The starting design was a 124-residue nanobody (VHH) modelled against a PqqD family protein from Tolumonas. Residues are numbered sequentially along each chain, not by an antibody scheme.

Target sequence: MFLVRNPDVPSTEMKGEHVVMDLVSGKYFSLQGTAGVIWQLLSSPHTEAELVTKLAQQYQLDEANCYHDTHPFLEQLLAKGLIVQRD

Starting nanobody: QVQLVESGGGLVQAGGSLRLSCAASRRTLSRYNIAWFRQAPGKEREFVAKIEAVGSSTTYGDSVKGRFTISRDNAEYLVYLQMDSLKPEDTAVYYCAATHMFSLIPVGEEADYWGQGTQVTVSS

Predicted starting complex, target first:
């Protein structure tokens, strides 16, 4: 199962900050730092395992800990419609 | 919930140094981006410095760059703001602020959690 940005969500990047619109609420959110890295990676499809592996390697983190931090965030992005699942 | 407590504020002469500390009650700050902000009476809150949860990346406001240093202690329970070459213009209440490393922040908000603030007064 691949995750990718919802193409209908407006987003912009300025000075290392990504700003995205939550389609459900119409509110704008900022993604900075590691959250911004996830957003950048999801400009192309990734499985959750691929994301976790890349983040753990980039930040020299244990993969189990990285999954525990990343998984709830991805669920939040899915729930807000900011990212979608693809086959 | 994260409750942040700043410490180390006080009165210091211009040109002097002071070190502020930020801690969370019974919790490490290892998975949090930590930032310092300051606010002088009658002025807007100003970004001072930030240290990211991973990668040791630091960012500084233009008015303090070269004089202030943000760091974490080895156990990652504390974040320090070392303030050198202090000027009267640095007089303000300094706030520690925390955001989880994987967080969505509504535009218009700067962090998830805020401390009470600690007063720094620099006399001429």

CDR3 made most of the interface. Its Phe102 lay among the target's helices, against Thr34, Ile38, Leu55, Asp69 and Phe73, while Leu104 occupied a largely hydrophobic pocket lined by Phe29, Leu31, Gln76, Leu77, Lys80 and Leu82. The binder's Ile105 and Val107 formed backbone hydrogen bonds with Ser30 and Tyr28 on a target strand, and Pro106 rested on Phe29. In CDR2, Lys50 hydrogen-bonded to the target's Gln32 and Val54 met Tyr59; in CDR1, Arg31 formed a salt bridge with Asp69.

All structures and outcomes here were computed by prediction, and none was measured experimentally. Each candidate was built on and compared with the current lead, initially the starting design. Replaced residues always belong to the binder.

## Candidate 1

With Arg31 to His, Val54 to Thr and Leu104 to Ile, the design ranked worse. It could not be placed reliably on the target, so its contacts are unknown. Histidine is shorter than arginine and usually uncharged, which could weaken the pairing with Asp69, and isoleucine branches nearer the backbone than leucine, which might fit the pocket poorly.

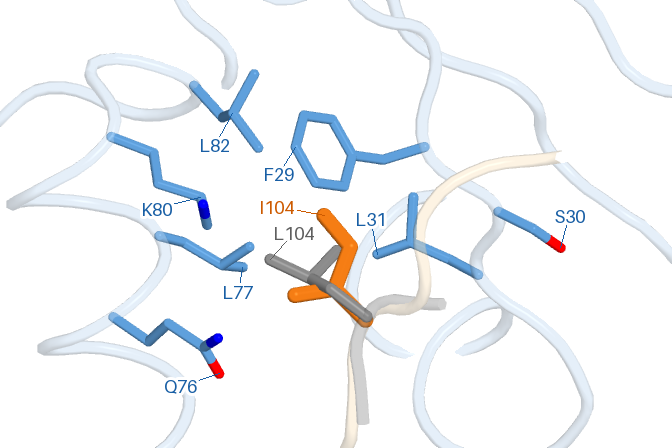
Leu104 to Ile near the target's Phe29, Leu31 and Leu77, with the old side chain gray, the new one orange and target residues blue. Dashes in these pictures mark polar contacts in a single prediction; the text goes by what most predictions agree on, which may be fewer bonds.

## Candidate 2

Glu52 to Ser in CDR2, with Leu104 to Val and Ile105 to Thr in CDR3, ranked far worse. No dependable binding position emerged. Glu52 had only grazed the target's Gly33, so a likelier cause is that valine was too short for the pocket Leu104 had filled.

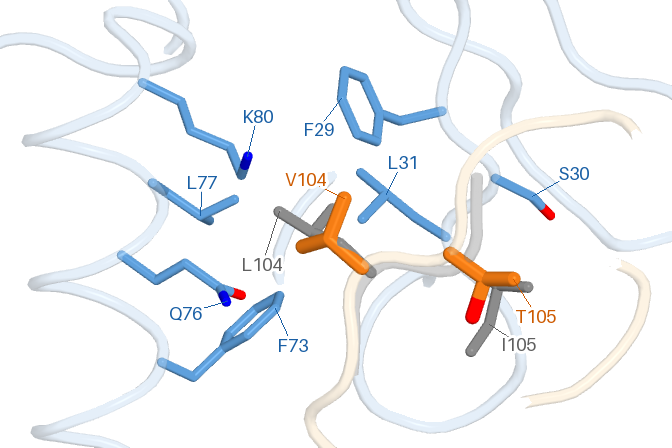
Leu104 to Val and Ile105 to Thr beside the target's Phe29, Ser30 and Leu31.

## Candidate 3

Glu52 to Asp, Val54 to Glu and Ile105 to Leu were together predicted to impair binding. Asp52 lost the faint touch on Gly33, but Glu54 still met Tyr59 and Leu105 kept the backbone bond to Ser30. Such small contact changes do not explain the result.

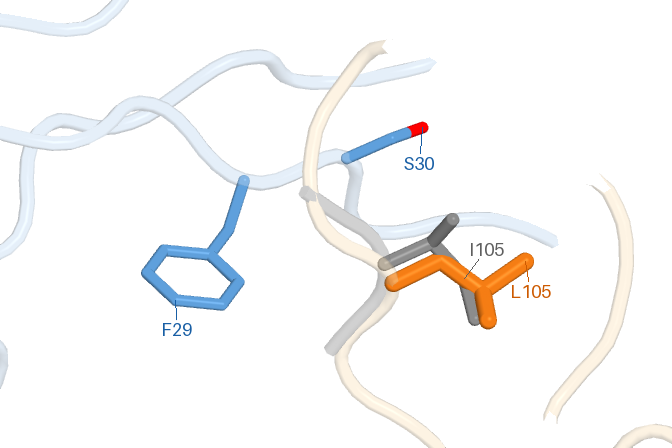
Ile105 to Leu with the target's Phe29 and Ser30.

## Candidate 4

Arg31 to Lys and Glu52 to Phe ranked better, and this pair was carried forward in a new lead. Lysine preserved the salt bridge to Asp69. Phe52 lay against the target's Gln32 and Gly33, where glutamate had hardly reached; a flat ring plausibly suits a loop left open by glycine's lack of a side chain. The binder's Val54 also gained contact with Thr34, and Phe102 with Thr70.

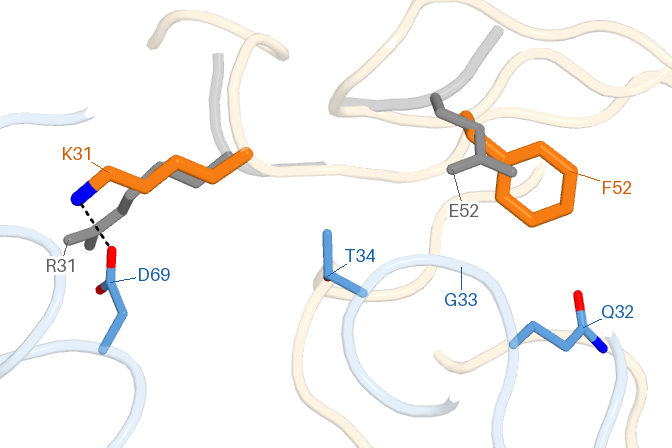
Arg31 to Lys and Glu52 to Phe with the target's Gln32, Gly33 and Asp69.

## Candidate 5

The combination of Lys50 to Gln, Phe52 to His and Leu104 to Phe ranked far worse. Its placement was uncertain. It had altered both CDR2 residues meeting Gln32 and put a rigid ring where leucine had fitted, and any of these could have contributed.

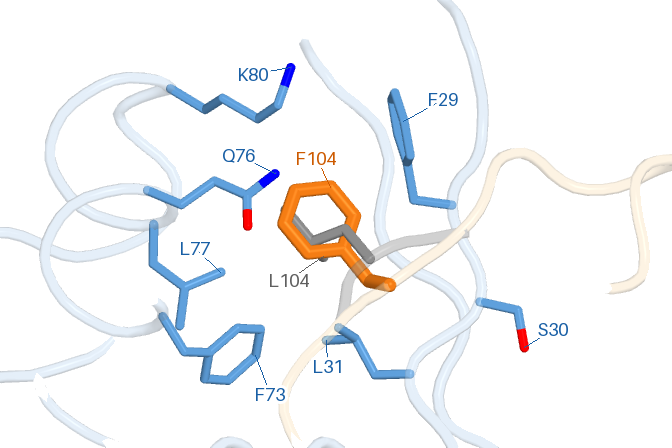
Leu104 to Phe among the target's Phe29, Leu31, Phe73 and Leu77.

## Candidate 6

Phe102 to Lys and Leu104 to Thr were predicted to impair binding severely. The prediction did not settle on a complex. Both hydrophobic CDR3 anchors had become polar, and burying a charge beside Ile38 and Phe73 would probably be costly, even with Asp69 nearby.

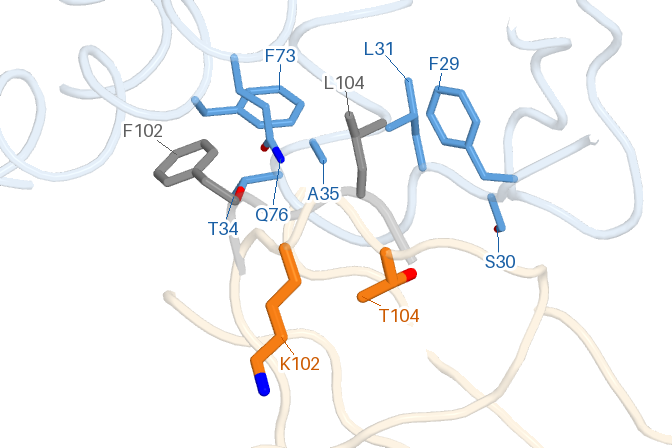
Phe102 to Lys and Leu104 to Thr near the target's Leu31, Thr34 and Phe73.

## Candidate 7

Three CDR3 replacements, Ile105 to Val, Pro106 to Leu and Asp112 to His, were predicted to improve binding, and all entered the current lead. Val105 maintained the backbone bond to Ser30. Leu106 reached Lys27 as well as Phe29, perhaps covering more of the strand than proline could, and Leu104 picked up the target's Phe73. Position 112 had no lasting target contact before or after.

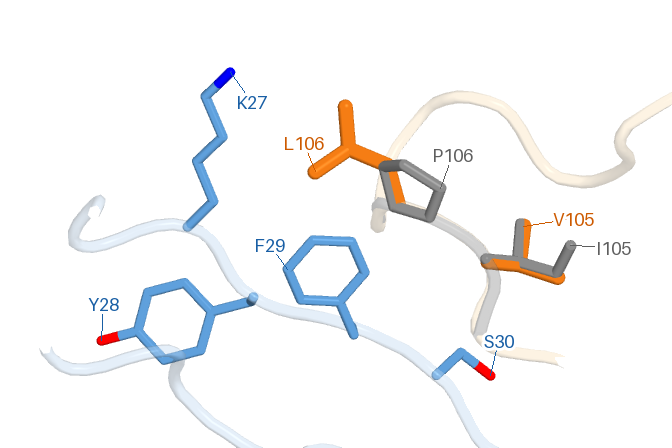
Ile105 to Val and Pro106 to Leu along the target's Lys27 to Ser30.

## Candidate 8

Changing His100 to Asn, Phe102 to Tyr and Ser103 to Lys, all in CDR3, made the design rank far worse. No trustworthy arrangement was found. His100 had only brushed Asp69, and Ser103 had brushed Ser30, Leu31, Ala35 and Phe73. Lysine may have been too long for that gap, or tyrosine's hydroxyl unwelcome among the helices.

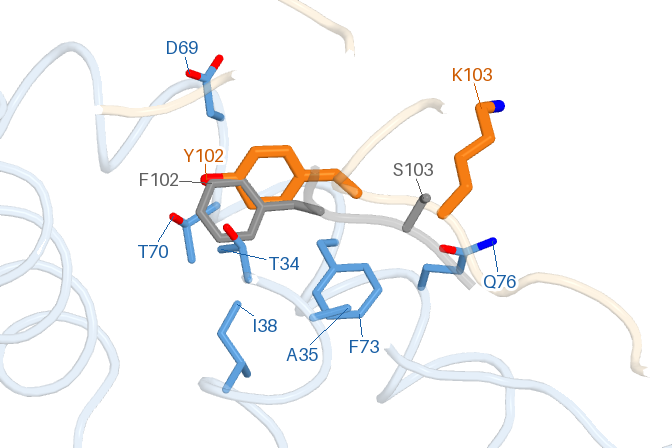
Phe102 to Tyr and Ser103 to Lys near the target's Thr34, Ile38 and Phe73.

## Candidate 9

Lys31 to Arg with Phe52 to Ile ranked worse. The salt bridge to Asp69 survived, whereas Ile52 only skimmed Gln32 and Gly33. This suggests that the broad ring mattered more than hydrophobicity alone, although the return to arginine was not tested separately.

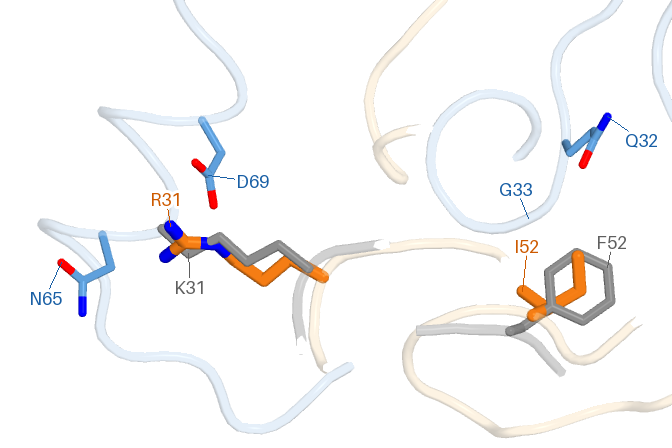
Lys31 to Arg and Phe52 to Ile with the target's Gln32, Gly33 and Asp69.

## Candidate 10

Predicted binding was impaired by Lys50 to Tyr and Phe102 to Leu. Tyr50 still hydrogen-bonded to Gln32. Leu102 gained Ala35 but lost Ile38 and Leu55, apparently reaching less deeply between the helices. The binder's Met101 also lost its backbone hydrogen bond to Thr34, and Leu104 its contact with Phe73.

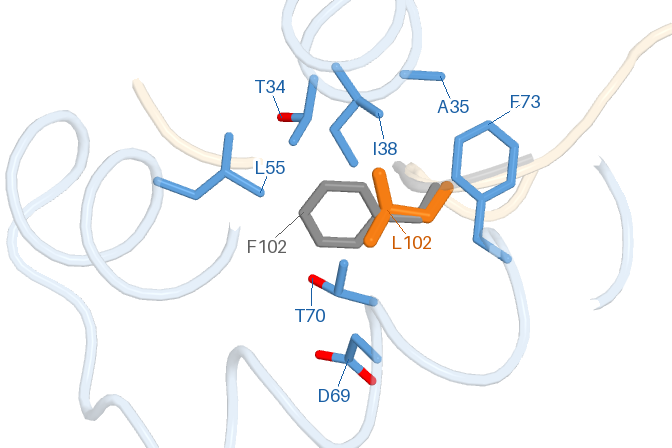
Phe102 to Leu among the target's Thr34, Ile38, Leu55 and Phe73.

## Candidate 11

Val54 to Tyr, Ser103 to Gly and Leu104 to Tyr ranked far worse. Tyr54 kept Tyr59 and exchanged Thr34 for Leu61, while Gly103 no longer brushed Ser30 or Leu31. Despite its size, Tyr104 lost Gln76 and Leu82, suggesting that shape counted for more than bulk in this pocket. Met101's bond to Thr34 disappeared too.

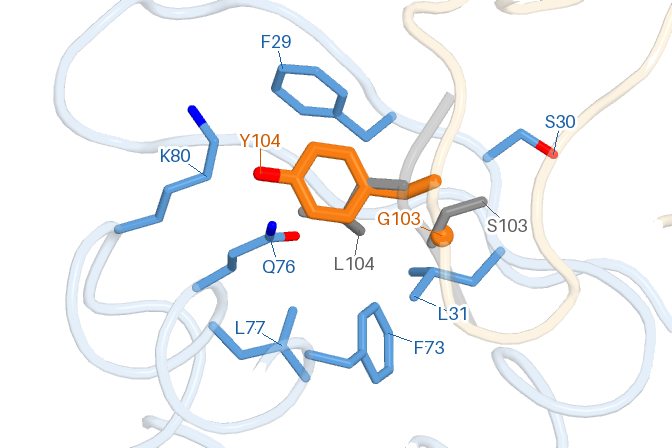
Ser103 to Gly and Leu104 to Tyr near the target's Phe29, Leu31 and Leu77.

## Candidate 12

After Phe52 to Asn, Val105 to Ser and Val107 to His, the design ranked far worse. Its position on the target was unresolved. The ring over Gln32 and Gly33 was gone, as were the valines pairing with Ser30 and Tyr28. Valine favors an extended backbone, so these polar substitutes may have loosened the pairing.

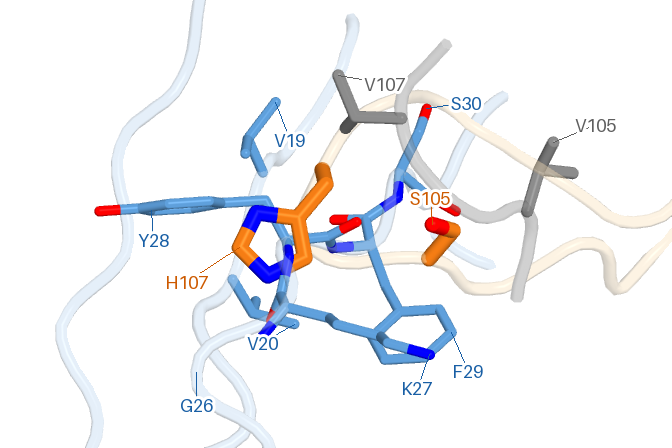
Val105 to Ser and Val107 to His near the target's Tyr28, Phe29 and Ser30, with the variant laid onto the earlier design's pose.

## Candidate 13

Phe102 to Thr, Ser103 to Met and Val105 to Tyr were predicted to impair binding greatly. Without a reliable complex, the cause is uncertain. Threonine could hardly fill the space phenylalanine had occupied between Ile38 and Phe73, and the other two replacements added bulk close to the target.

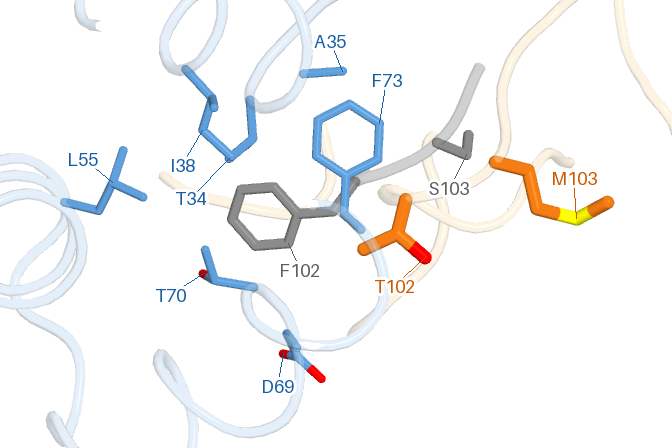
Phe102 to Thr and Ser103 to Met near the target's Ala35, Ile38 and Phe73.

## Candidate 14

The pair Ser103 to Phe and Val105 to Gln ranked far worse. Gln105 kept the backbone bond to Ser30, and Val107 gained contact there, but Phe103 merely grazed Phe73. Met101 lost its backbone bond to Ala35 and Phe102 lost Thr70, as though the added ring had displaced its neighbors in CDR3.

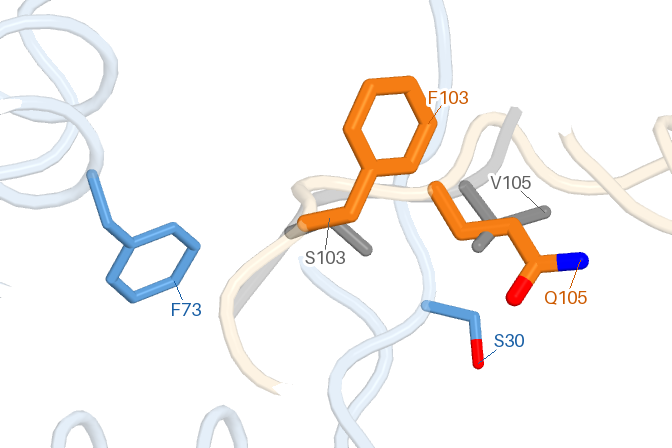
Ser103 to Phe and Val105 to Gln with the target's Ser30 and Phe73.

## Candidate 15

A design carrying Met101 to Thr, Leu104 to Phe and Val105 to Tyr in CDR3 ranked far worse. It had no clear binding geometry. Met101 had bonded to Thr34 and Ala35 through its backbone, which threonine could in principle also do. Every ring tried at 104 accompanied a large drop, though always alongside other replacements.

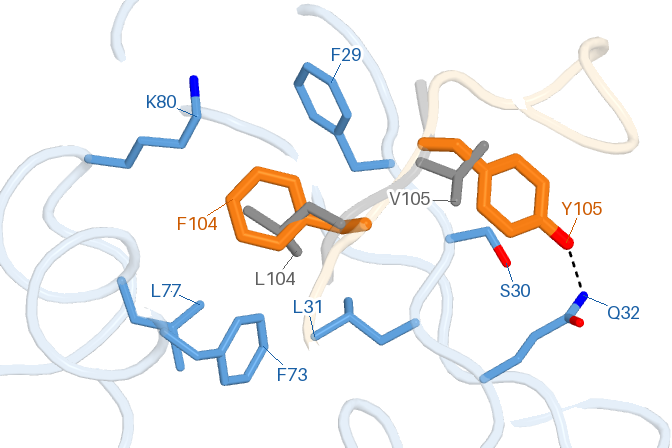
Leu104 to Phe and Val105 to Tyr near the target's Phe29, Leu31 and Gln32.

## Candidate 16

Gly55 to Asp in CDR2, with Thr99 to Val and Leu104 to Met in CDR3, ranked better and became the current lead. Met104 retained leucine's pocket contacts except Phe73, plausibly because its flexible, unbranched chain could adapt. Asp55 just reached the target's Tyr59, and position 99 remained out of steady contact. Lys31 lay less closely against Asp69 but kept the salt bridge. These contacts offer no clear explanation for the gain.

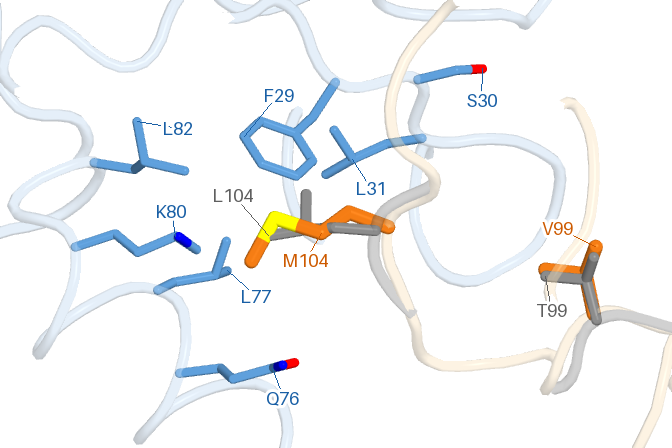
Thr99 to Val and Leu104 to Met, with the target's Phe29, Leu31, Leu77 and Leu82.

## Candidate 17

Val105 to Tyr, Leu106 to Ile and Val107 to Ile were predicted to impair binding sharply. The strand pairing held and Ile106 kept Lys27 and Phe29. Tyr105 and Ile107 even added contact with Ser30, Tyr105 hydrogen-bonded to Gln32, and Asp55 moved closer to Tyr59. However, Met101 lost its backbone bond to Ala35. The extra bulk may have shifted CDR3, but the contacts explain little of so large a drop.

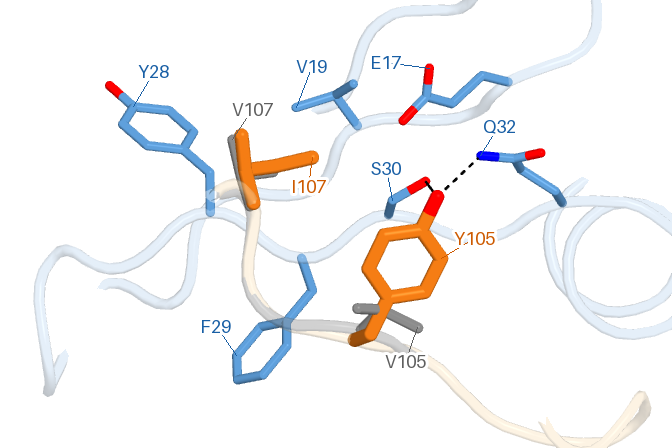
Val105 to Tyr and Val107 to Ile beside the target's Tyr28, Ser30 and Gln32.

## Candidate 18

With Lys31 to Ser and Val54 to Thr, the design ranked worse. Short, neutral serine gave up the salt bridge and scarcely reached Asp69. Val54 had been touching Thr34, Tyr59 and Leu61, whereas the more polar threonine kept only Tyr59. Either loss could account for the outcome.

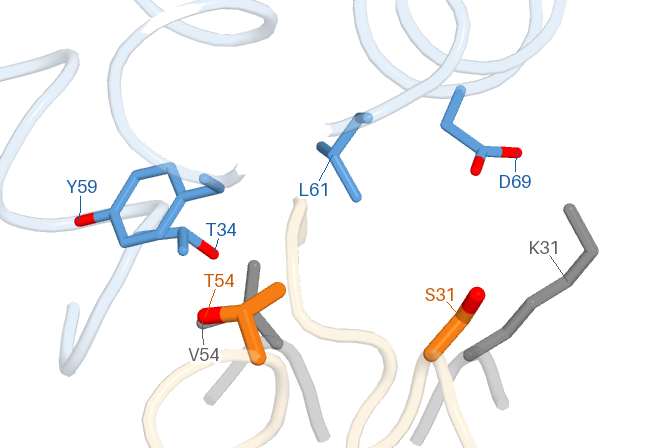
Lys31 to Ser and Val54 to Thr with the target's Thr34, Tyr59, Leu61 and Asp69.

## Candidate 19

Val105 to Ile and Leu106 to Pro, both returns to starting residues, ranked worse. The backbone bond to Ser30 remained, but proline lost Lys27, and the binder's Phe52 lost Gln32. Since His112 stayed in place, this supports a contribution from the Val105 and Leu106 pair in candidate 7, without separating the two.

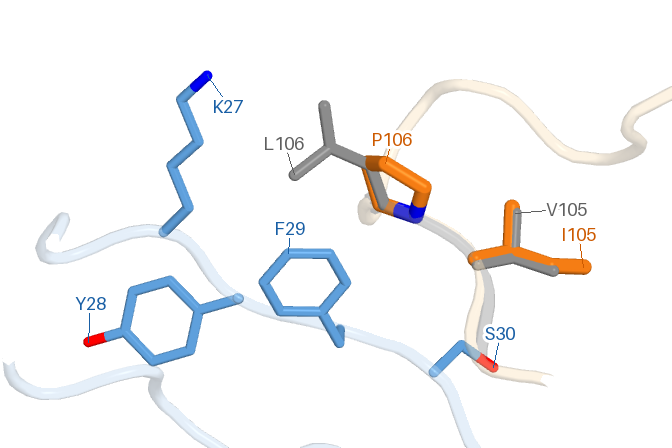
Val105 to Ile and Leu106 to Pro along the target's Lys27 to Ser30.

## The resulting design

Candidate 16 was the best overall, ranking far better than the start with a confidently predicted interface. It carried Arg31 to Lys, Glu52 to Phe, Gly55 to Asp, Thr99 to Val, Leu104 to Met, Ile105 to Val, Pro106 to Leu and Asp112 to His.

Final nanobody: QVQLVESGGGLVQAGGSLRLSCAASRRTLSKYNIAWFRQAPGKEREFVAKIFAVDSSTTYGDSVKGRFTISRDNAEYLVYLQMDSLKPEDTAVYYCAAVHMFSMVLVGEEAHYWGQGTQVTVSS

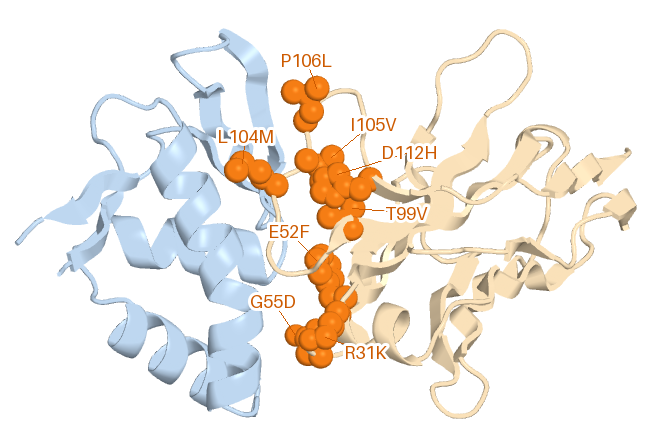
The final complex, with the target pale blue, the binder pale orange and side chains that differ from the start as orange spheres.

## What this target wants

The predictions favored two hydrophobic CDR3 anchors: phenylalanine at binder position 102, against the target's Thr34, Ile38 and Phe73, and methionine or leucine at 104, in the pocket around Phe29, Leu31, Leu77 and Leu82. Beside them, they favored backbone bonds from Met101 to Thr34 and Ala35, and a Val105, Leu106, Val107 stretch pairing with the target's strand. Outside CDR3, they favored a long, positive side chain at 31 for Asp69, Lys50 bonded to Gln32, phenylalanine at 52 over Gln32 and Gly33, and valine at 54 against Tyr59.

Every candidate tested several replacements, so the cautions are inferences. The predictions disfavored smaller or polar residues at 102; rings, polar groups or branching near the backbone at 104; and large side chains at 103 or 105, where extra bulk sometimes coincided with loss of the backbone bond to Ala35.